The target is the archaeal UPF0248 protein AKJ54_00065.

Target sequence: MGPKDVLDKLKWHPDYEIDKAKVKIVHRGKTKSQRTIRGENILELGSGFMKIRRGNKTVKIPYHRVLKIENSKGVIWRKES

Starting binder: MDRKLFDELFNIATAEVLEDDAKDIKELISGNYSVEFREKDGILYAWLTDSDGLAVAFAFKIINGKYVFEFIFEGAPSELF

Modelled complex:
Amino acid sequence: MGPKDVLDKLKWHPDYEIDKAKVKIVHRGKTKSQRTIRGENILELGSGFMKIRRGNKTVKIPYHRVLKIENSKGVIWRKES
Amino acid sequence: MDRKLFDELFNIATAEVLEDDAKDIKELISGNYSVEFREKDGILYAWLTDSDGLAVAFAFKIINGKYVFEFIFEGAPSELF
Repeated sequence: MGPKDVLDKLKWHPDYEIDKAKVKIVHRGKTKSQRTIRGENILELGSGFMKIRRGNKTVKIPYHRVLKIENSKGVIWRKES
Repeated sequence: MDRKLFDELFNIATAEVLEDDAKDIKELISGNYSVEFREKDGILYAWLTDSDGLAVAFAFKIINGKYVFEFIFEGAPSELF
């Protein structure tokens, strides 16, 4: 199960709230740089990338950059090493 | 590649993005990087790739003879083309 499938479940499943999720990604510019995307800023879950609000602009991020997805219950998905 | 075009597009994009994104972009070009251009569906993508293979593109449309910055794509060309 990939990160898109997990995010789709959070968005559509009645027991979950995607807005409260936190999505950790590999950020560009530095090998070890990571950033956390708040679920409330996820605008669209595309087939190959997700669309995120960042300021007044949109950013498209491929799912393979996702390292971890978590919510108030803990880590619900993590990339296998 | 067309360095004059790249400089023009770089200046447009860095003036319109969040300060943190502009800082990240300037960091990429201060190190080892490559640039390439791709076009799809009327959108011109200016790709930057760092030495670690992390890539980012600035996407532009041409409106009234001017480049208009539309969005950032945080992935490699192979993920979109």

Nothing here has been measured: every structure and outcome is a computational prediction.

What does Leu54→Asp do in the binder's third strand? It is predicted to improve binding greatly. Leucine simply rests against the target's Arg28. Aspartate keeps that contact, forms salt bridges with target Arg28 and Arg65, and hydrogen-bonds to the backbone of target Gly29. Binder Glu74 gives up its bridges to those arginines, and binder Glu27 slips off target Lys30. Even so, a carboxylate appears to suit this basic patch far better than a hydrocarbon, and the mutant becomes the incumbent.

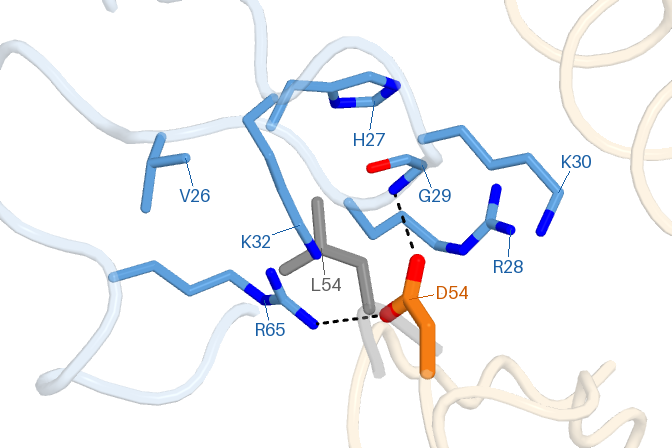
Leu54→Asp near target Arg28, Gly29 and Arg65, with the old side chain gray, the new one orange and target residues blue. Dashes in these pictures mark polar contacts in a single prediction; the text counts only contacts that most of the models share.

How does the pair Asp24→Glu/Phe73→Thr fare? It is computed to be highly unfavorable and is dropped. In the incumbent, Asp24 hydrogen-bonds to target His27 and pairs with target Arg35, while Phe73 lies against target Phe49 and Lys60. The mutant cannot be placed reliably on the target. Losing the aromatic ring is a plausible cause, but either change could be responsible.

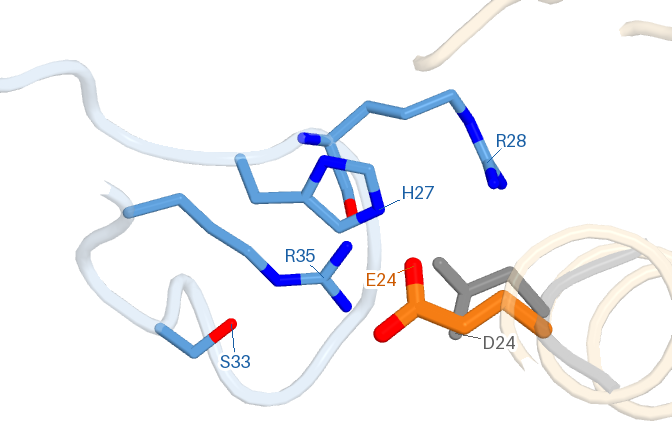
Asp24→Glu, overlaid on the earlier design's pose, near target His27, Arg28 and Arg35.

What if an acid in a binder loop is shortened, with Glu74→Asp? The mutant underperforms in silico, so glutamate stays. Aspartate retains the backbone hydrogen bonds and bridges to target Arg28 and Arg65, but loses the packing on target Val59 and the bridge to target Arg54. Binder Asp54 also loses its bridge to Arg28, which suggests that the shorter acid competes for a partner already taken.

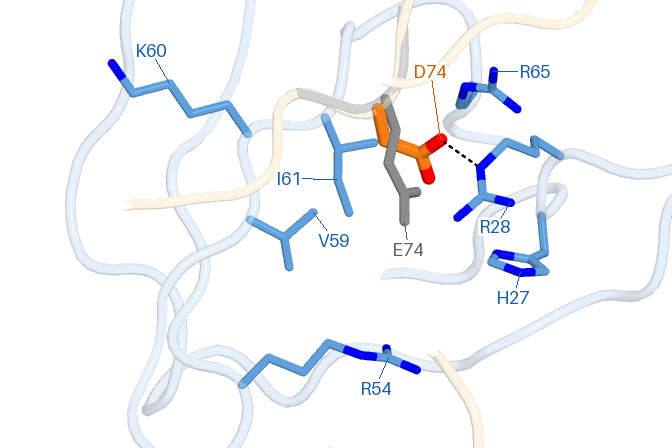
Glu74→Asp among target Arg28, Arg54, Val59, Lys60 and Arg65.

And Leu18→Trp, in another binder loop? This is predicted to impair binding and is not kept. Both side chains lean on target Arg54 and Gly55, so the larger ring finds no new partner. Meanwhile the backbone hydrogen bond between binder Phe69 and target Lys57 disappears, perhaps because the bulk shifts the neighboring strand.

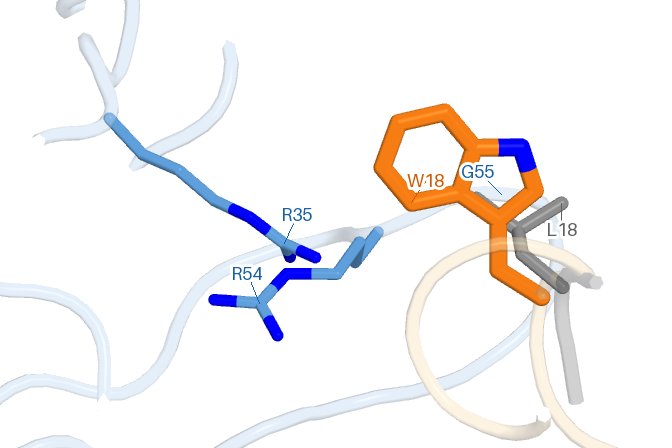
Leu18→Trp beside target Arg35, Arg54 and Gly55.

What follows from Glu16→Asn in the binder's first helix? The change is predicted to be harmful, and the incumbent stands. Asparagine still touches target Lys57 but, being neutral, cannot keep glutamate's salt bridge to it. Binder Phe69 loses its backbone hydrogen bond to the same lysine. A new bridge from binder Asp54 to target Lys32 apparently does not compensate.

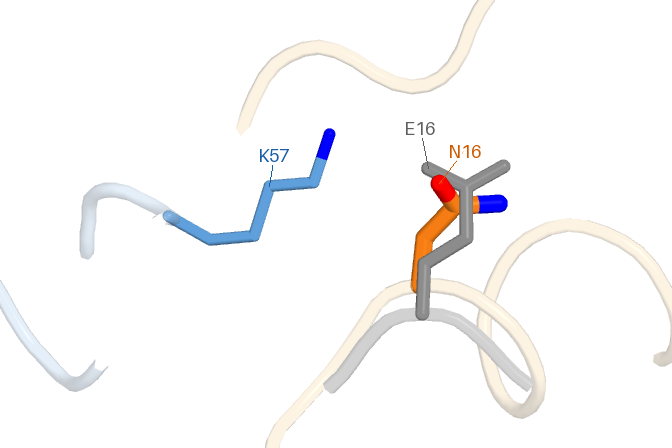
Glu16→Asn next to target Lys57.

Suppose two binder strands change together, with Val56→Gln/Ile72→Asn? Binding is predicted to be severely impaired, and neither change is retained. Val56 had rested on target Arg28, while Ile72 had packed against target Val59 and paired its backbone with target Thr58 and Lys60. No dependable bound arrangement emerges for the mutant. Polar amides may be poor substitutes for this nonpolar packing, though their separate effects are unknown.

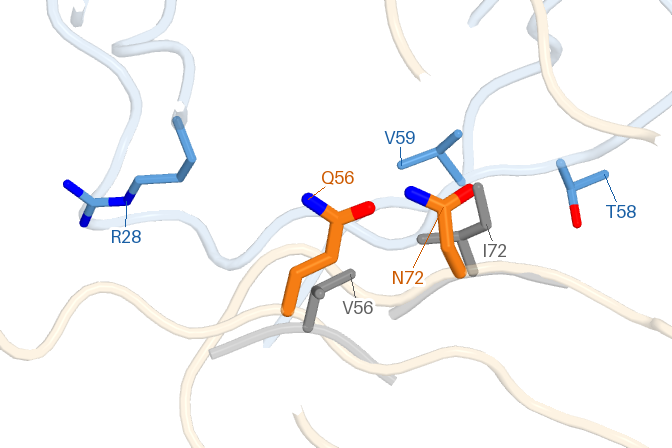
Val56→Gln/Ile72→Asn with target Arg28, Thr58 and Val59.

What about exchanging acid for acid, with Asp20→Glu/Glu79→Asp? This mutant outperforms the incumbent in silico and replaces it. Binder position 20 has no stable target contact before or after. Asp79 preserves the packing against target Pro62 and the hydrogen bond to target His64, and now also nestles against that histidine, while binder Glu74 stops packing on target Arg28. A closer fit at His64 may explain the gain, but neither change is tested alone.

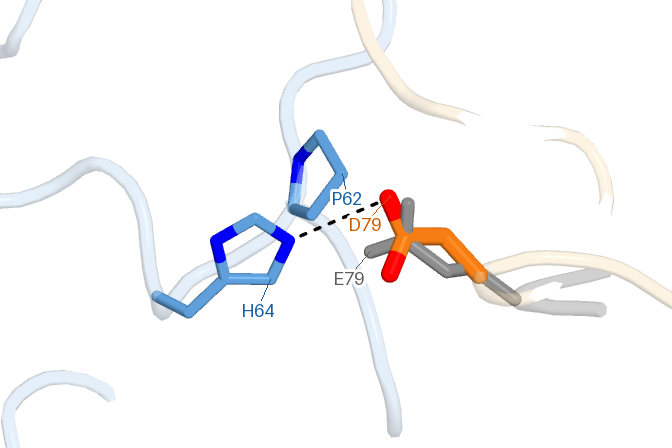
Glu79→Asp beside target Pro62 and His64.

How does Ile25→Tyr play out in the binder's second helix? It is computed to be favorable and is carried forward. Isoleucine only grazes target Arg28, and tyrosine has no persistent target contact, so the effect is probably indirect. Target Arg54 gains a salt bridge from binder Glu20 and packing from binder Asp21, while losing its bridge to binder Glu74. Binder Asp54 no longer bridges to target Arg65, and binder Val56 leaves target Arg28. The ring may help the helix settle differently against the target.

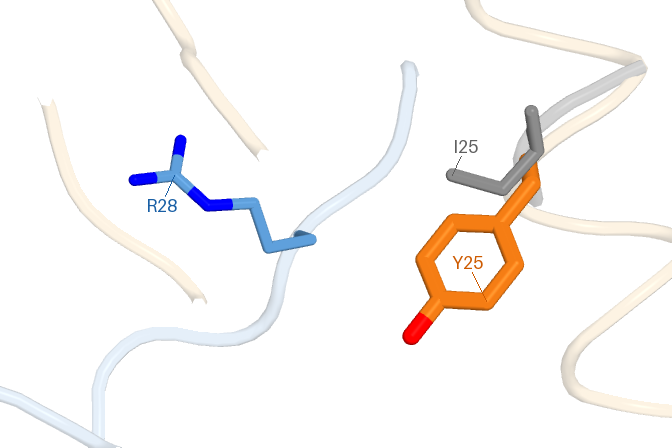
Ile25→Tyr with target Arg28.

One turn along that helix, what does Ile29→Lys do? It is predicted to be harmless but no help, and is not adopted. Neither side chain steadily reaches the target, which may be why a positive charge is tolerated. Some contacts shift elsewhere, including loss of the bridge between binder Asp54 and target Arg28, with little net effect.

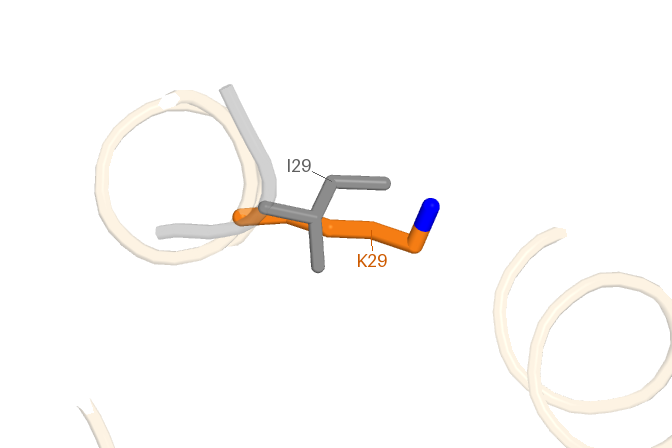
Ile29→Lys, with no target residue close enough to be drawn.

And its neighbor in the binder, Leu28→Met? Predicted binding is essentially unchanged, so leucine stays. Leucine just brushes target Gly29, whereas the flexible methionine lies against target Arg28. Binder Asp54 loses its bridge to that arginine, and the gain and loss may cancel.

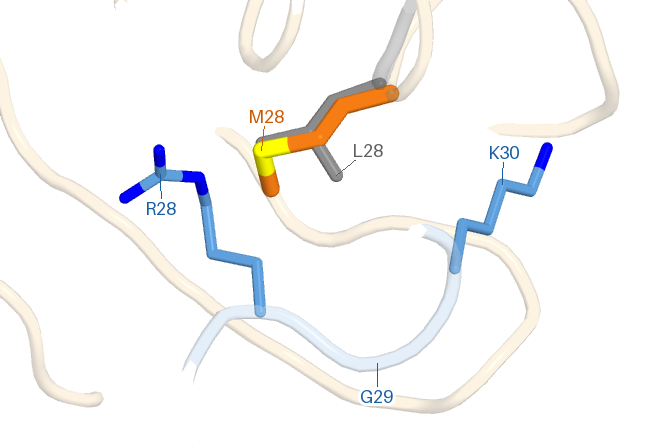
Leu28→Met near target Arg28, Gly29 and Lys30.

What comes of Glu27→Asp in the same helix? The mutant ties with the incumbent in silico and is set aside. Aspartate packs against target Lys30, which glutamate scarcely reaches. Binder Leu28 also meets target Arg28, and binder Asp52 bridges to target Lys32. The contacts do not explain why these additions bring no benefit.

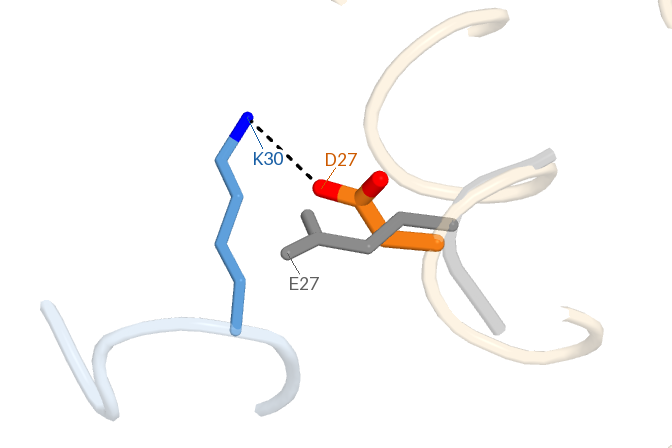
Glu27→Asp next to target Lys30.

Where does Trp47→Phe/Phe73→Asp leave the binder? It underperforms by a wide margin in silico and is discarded. Trp47 has no lasting target contact, but Phe73 sits against target Phe49, Lys60 and Pro62, and the mutant's position on the target is uncertain. A small, charged side chain probably suits that largely nonpolar surface poorly, as threonine may have earlier. Replacing Trp47 could also disturb the binder's own fold.

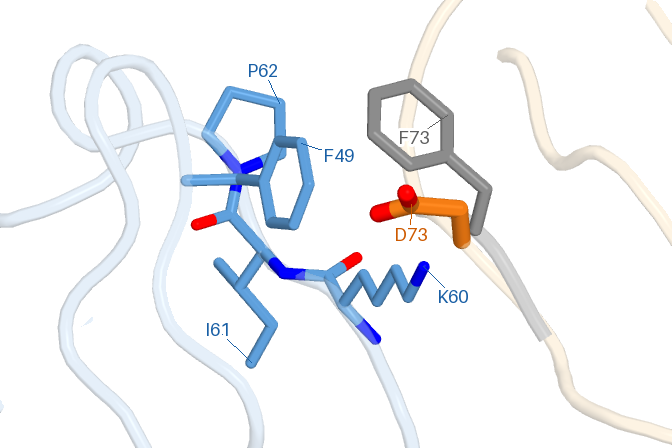
Phe73→Asp, overlaid on the earlier design's pose, near target Phe49, Lys60 and Pro62.

What happens with a larger ring in the binder's fourth strand, Phe71→Trp? The change is computed to be neutral, and phenylalanine remains. Either ring covers target Thr58 and Lys60, although the mutant lacks the bridge from binder Asp54 to target Arg28. The site seems to accept extra bulk without rewarding it.

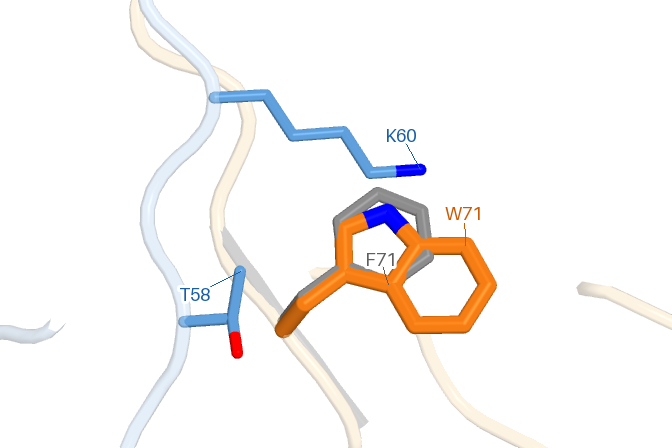
Phe71→Trp beside target Thr58 and Lys60.

Back in the binder's third strand, what does Asp54→Glu bring? It is predicted neither to improve nor to impair binding, so aspartate is kept. The longer acid bridges to target Arg65 in place of Arg28, and binder Phe71 loses touch with target Thr58. Given how leucine fared here, negative charge appears to matter more than length or choice of arginine.

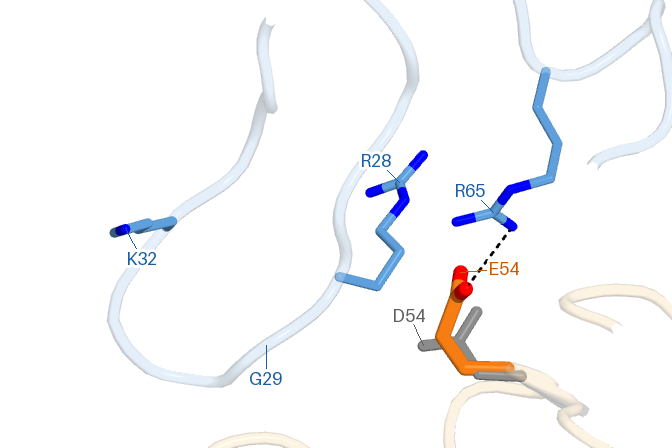
Asp54→Glu among target Arg28, Gly29, Lys32 and Arg65.

How about Asp52→Gly in the adjoining binder loop? This is predicted to be harmless, with no gain to carry forward. Neither residue holds a steady contact with the target. Binder Asp54 trades its bridge to target Arg28 for a hydrogen bond to the backbone of target Gly29, and binder Glu74 takes over the arginine, which may even things out.

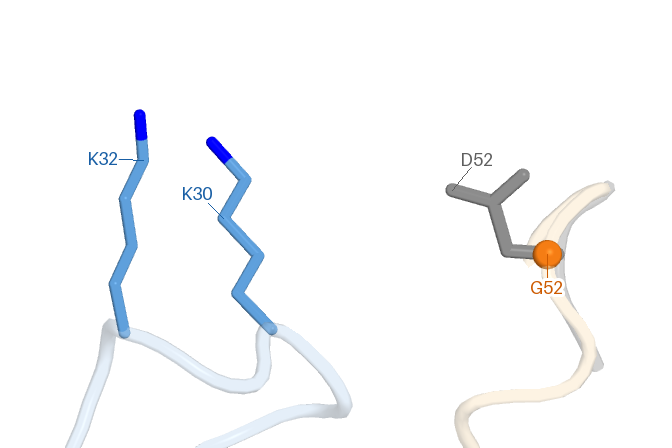
Asp52→Gly near target Lys30 and Lys32.

What if the binder gains a charge through Leu18→Glu? The mutant performs on a par in silico, and the incumbent stays. Glutamate keeps leucine's contact with target Gly55 but not with target Arg54. That arginine now bridges to binder Glu74 instead of Glu20 and Asp21, and binder Asp54 again switches from target Arg28 to Gly29. Leucine thus seems dispensable, and tryptophan's trouble was more likely its size.

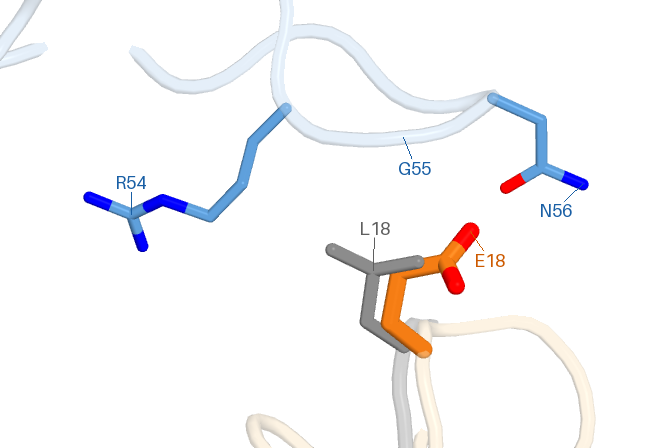
Leu18→Glu beside target Arg54, Gly55 and Asn56.

What is the effect of Gly75→Ile, just past the binder's fourth strand? It is predicted to be very harmful and is rejected. Glycine lightly touches target Arg28 and Pro62, and isoleucine packs against the proline. Contacts around Arg28 rearrange, while binder Asp21 and Phe71 lose their packing on target Arg54 and Thr58, respectively. Similar shifts were tolerated before, so they hardly explain a drop this large. The loop may need glycine's small size or backbone freedom.

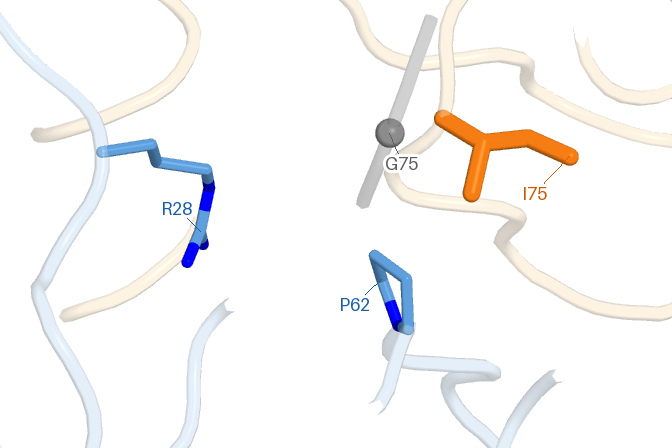
Gly75→Ile with target Arg28 and Pro62.

The best design overall carries Asp20→Glu/Ile25→Tyr/Leu54→Asp/Glu79→Asp. It far outperforms the starting binder in silico, and its interface is predicted with confidence.

Its sequence is: MDRKLFDELFNIATAEVLEEDAKDYKELISGNYSVEFREKDGILYAWLTDSDGDAVAFAFKIINGKYVFEFIFEGAPSDLF

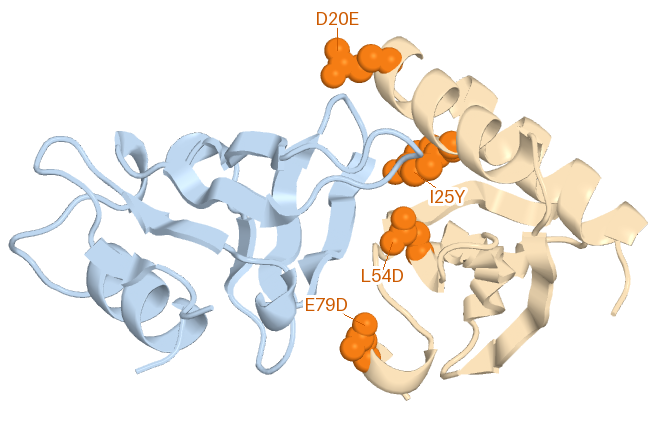
The final complex, with the target pale blue, the binder pale orange and side chains that differ from the start as orange spheres.

So what does this target want from a binder? The predictions favor a strand that pairs with the target's backbone at Thr58 and Lys60 and carries nonpolar side chains: binder Phe69, an aromatic ring at 71, Ile72 and Phe73. Around it they favor acids facing the target's basic residues. The clearest case is aspartate or glutamate at binder position 54, near target Arg28 and Arg65, followed by binder Glu16 for target Lys57 and binder Glu74, long enough to reach target Val59. In the final model, binder Glu20 and Asp21 also meet target Arg54, binder Asp24 meets target His27, and binder Asp79 meets target Pro62 and His64. Binder Tyr25 seems to help indirectly.

Within the binder, the predictions argue against leucine at 54, a neutral asparagine at 16, a shorter acid at 74, and bulk such as tryptophan at 18 or, above all, isoleucine at 75. Polar replacements at 56, 72 and 73 also look risky, although each is seen only alongside another change.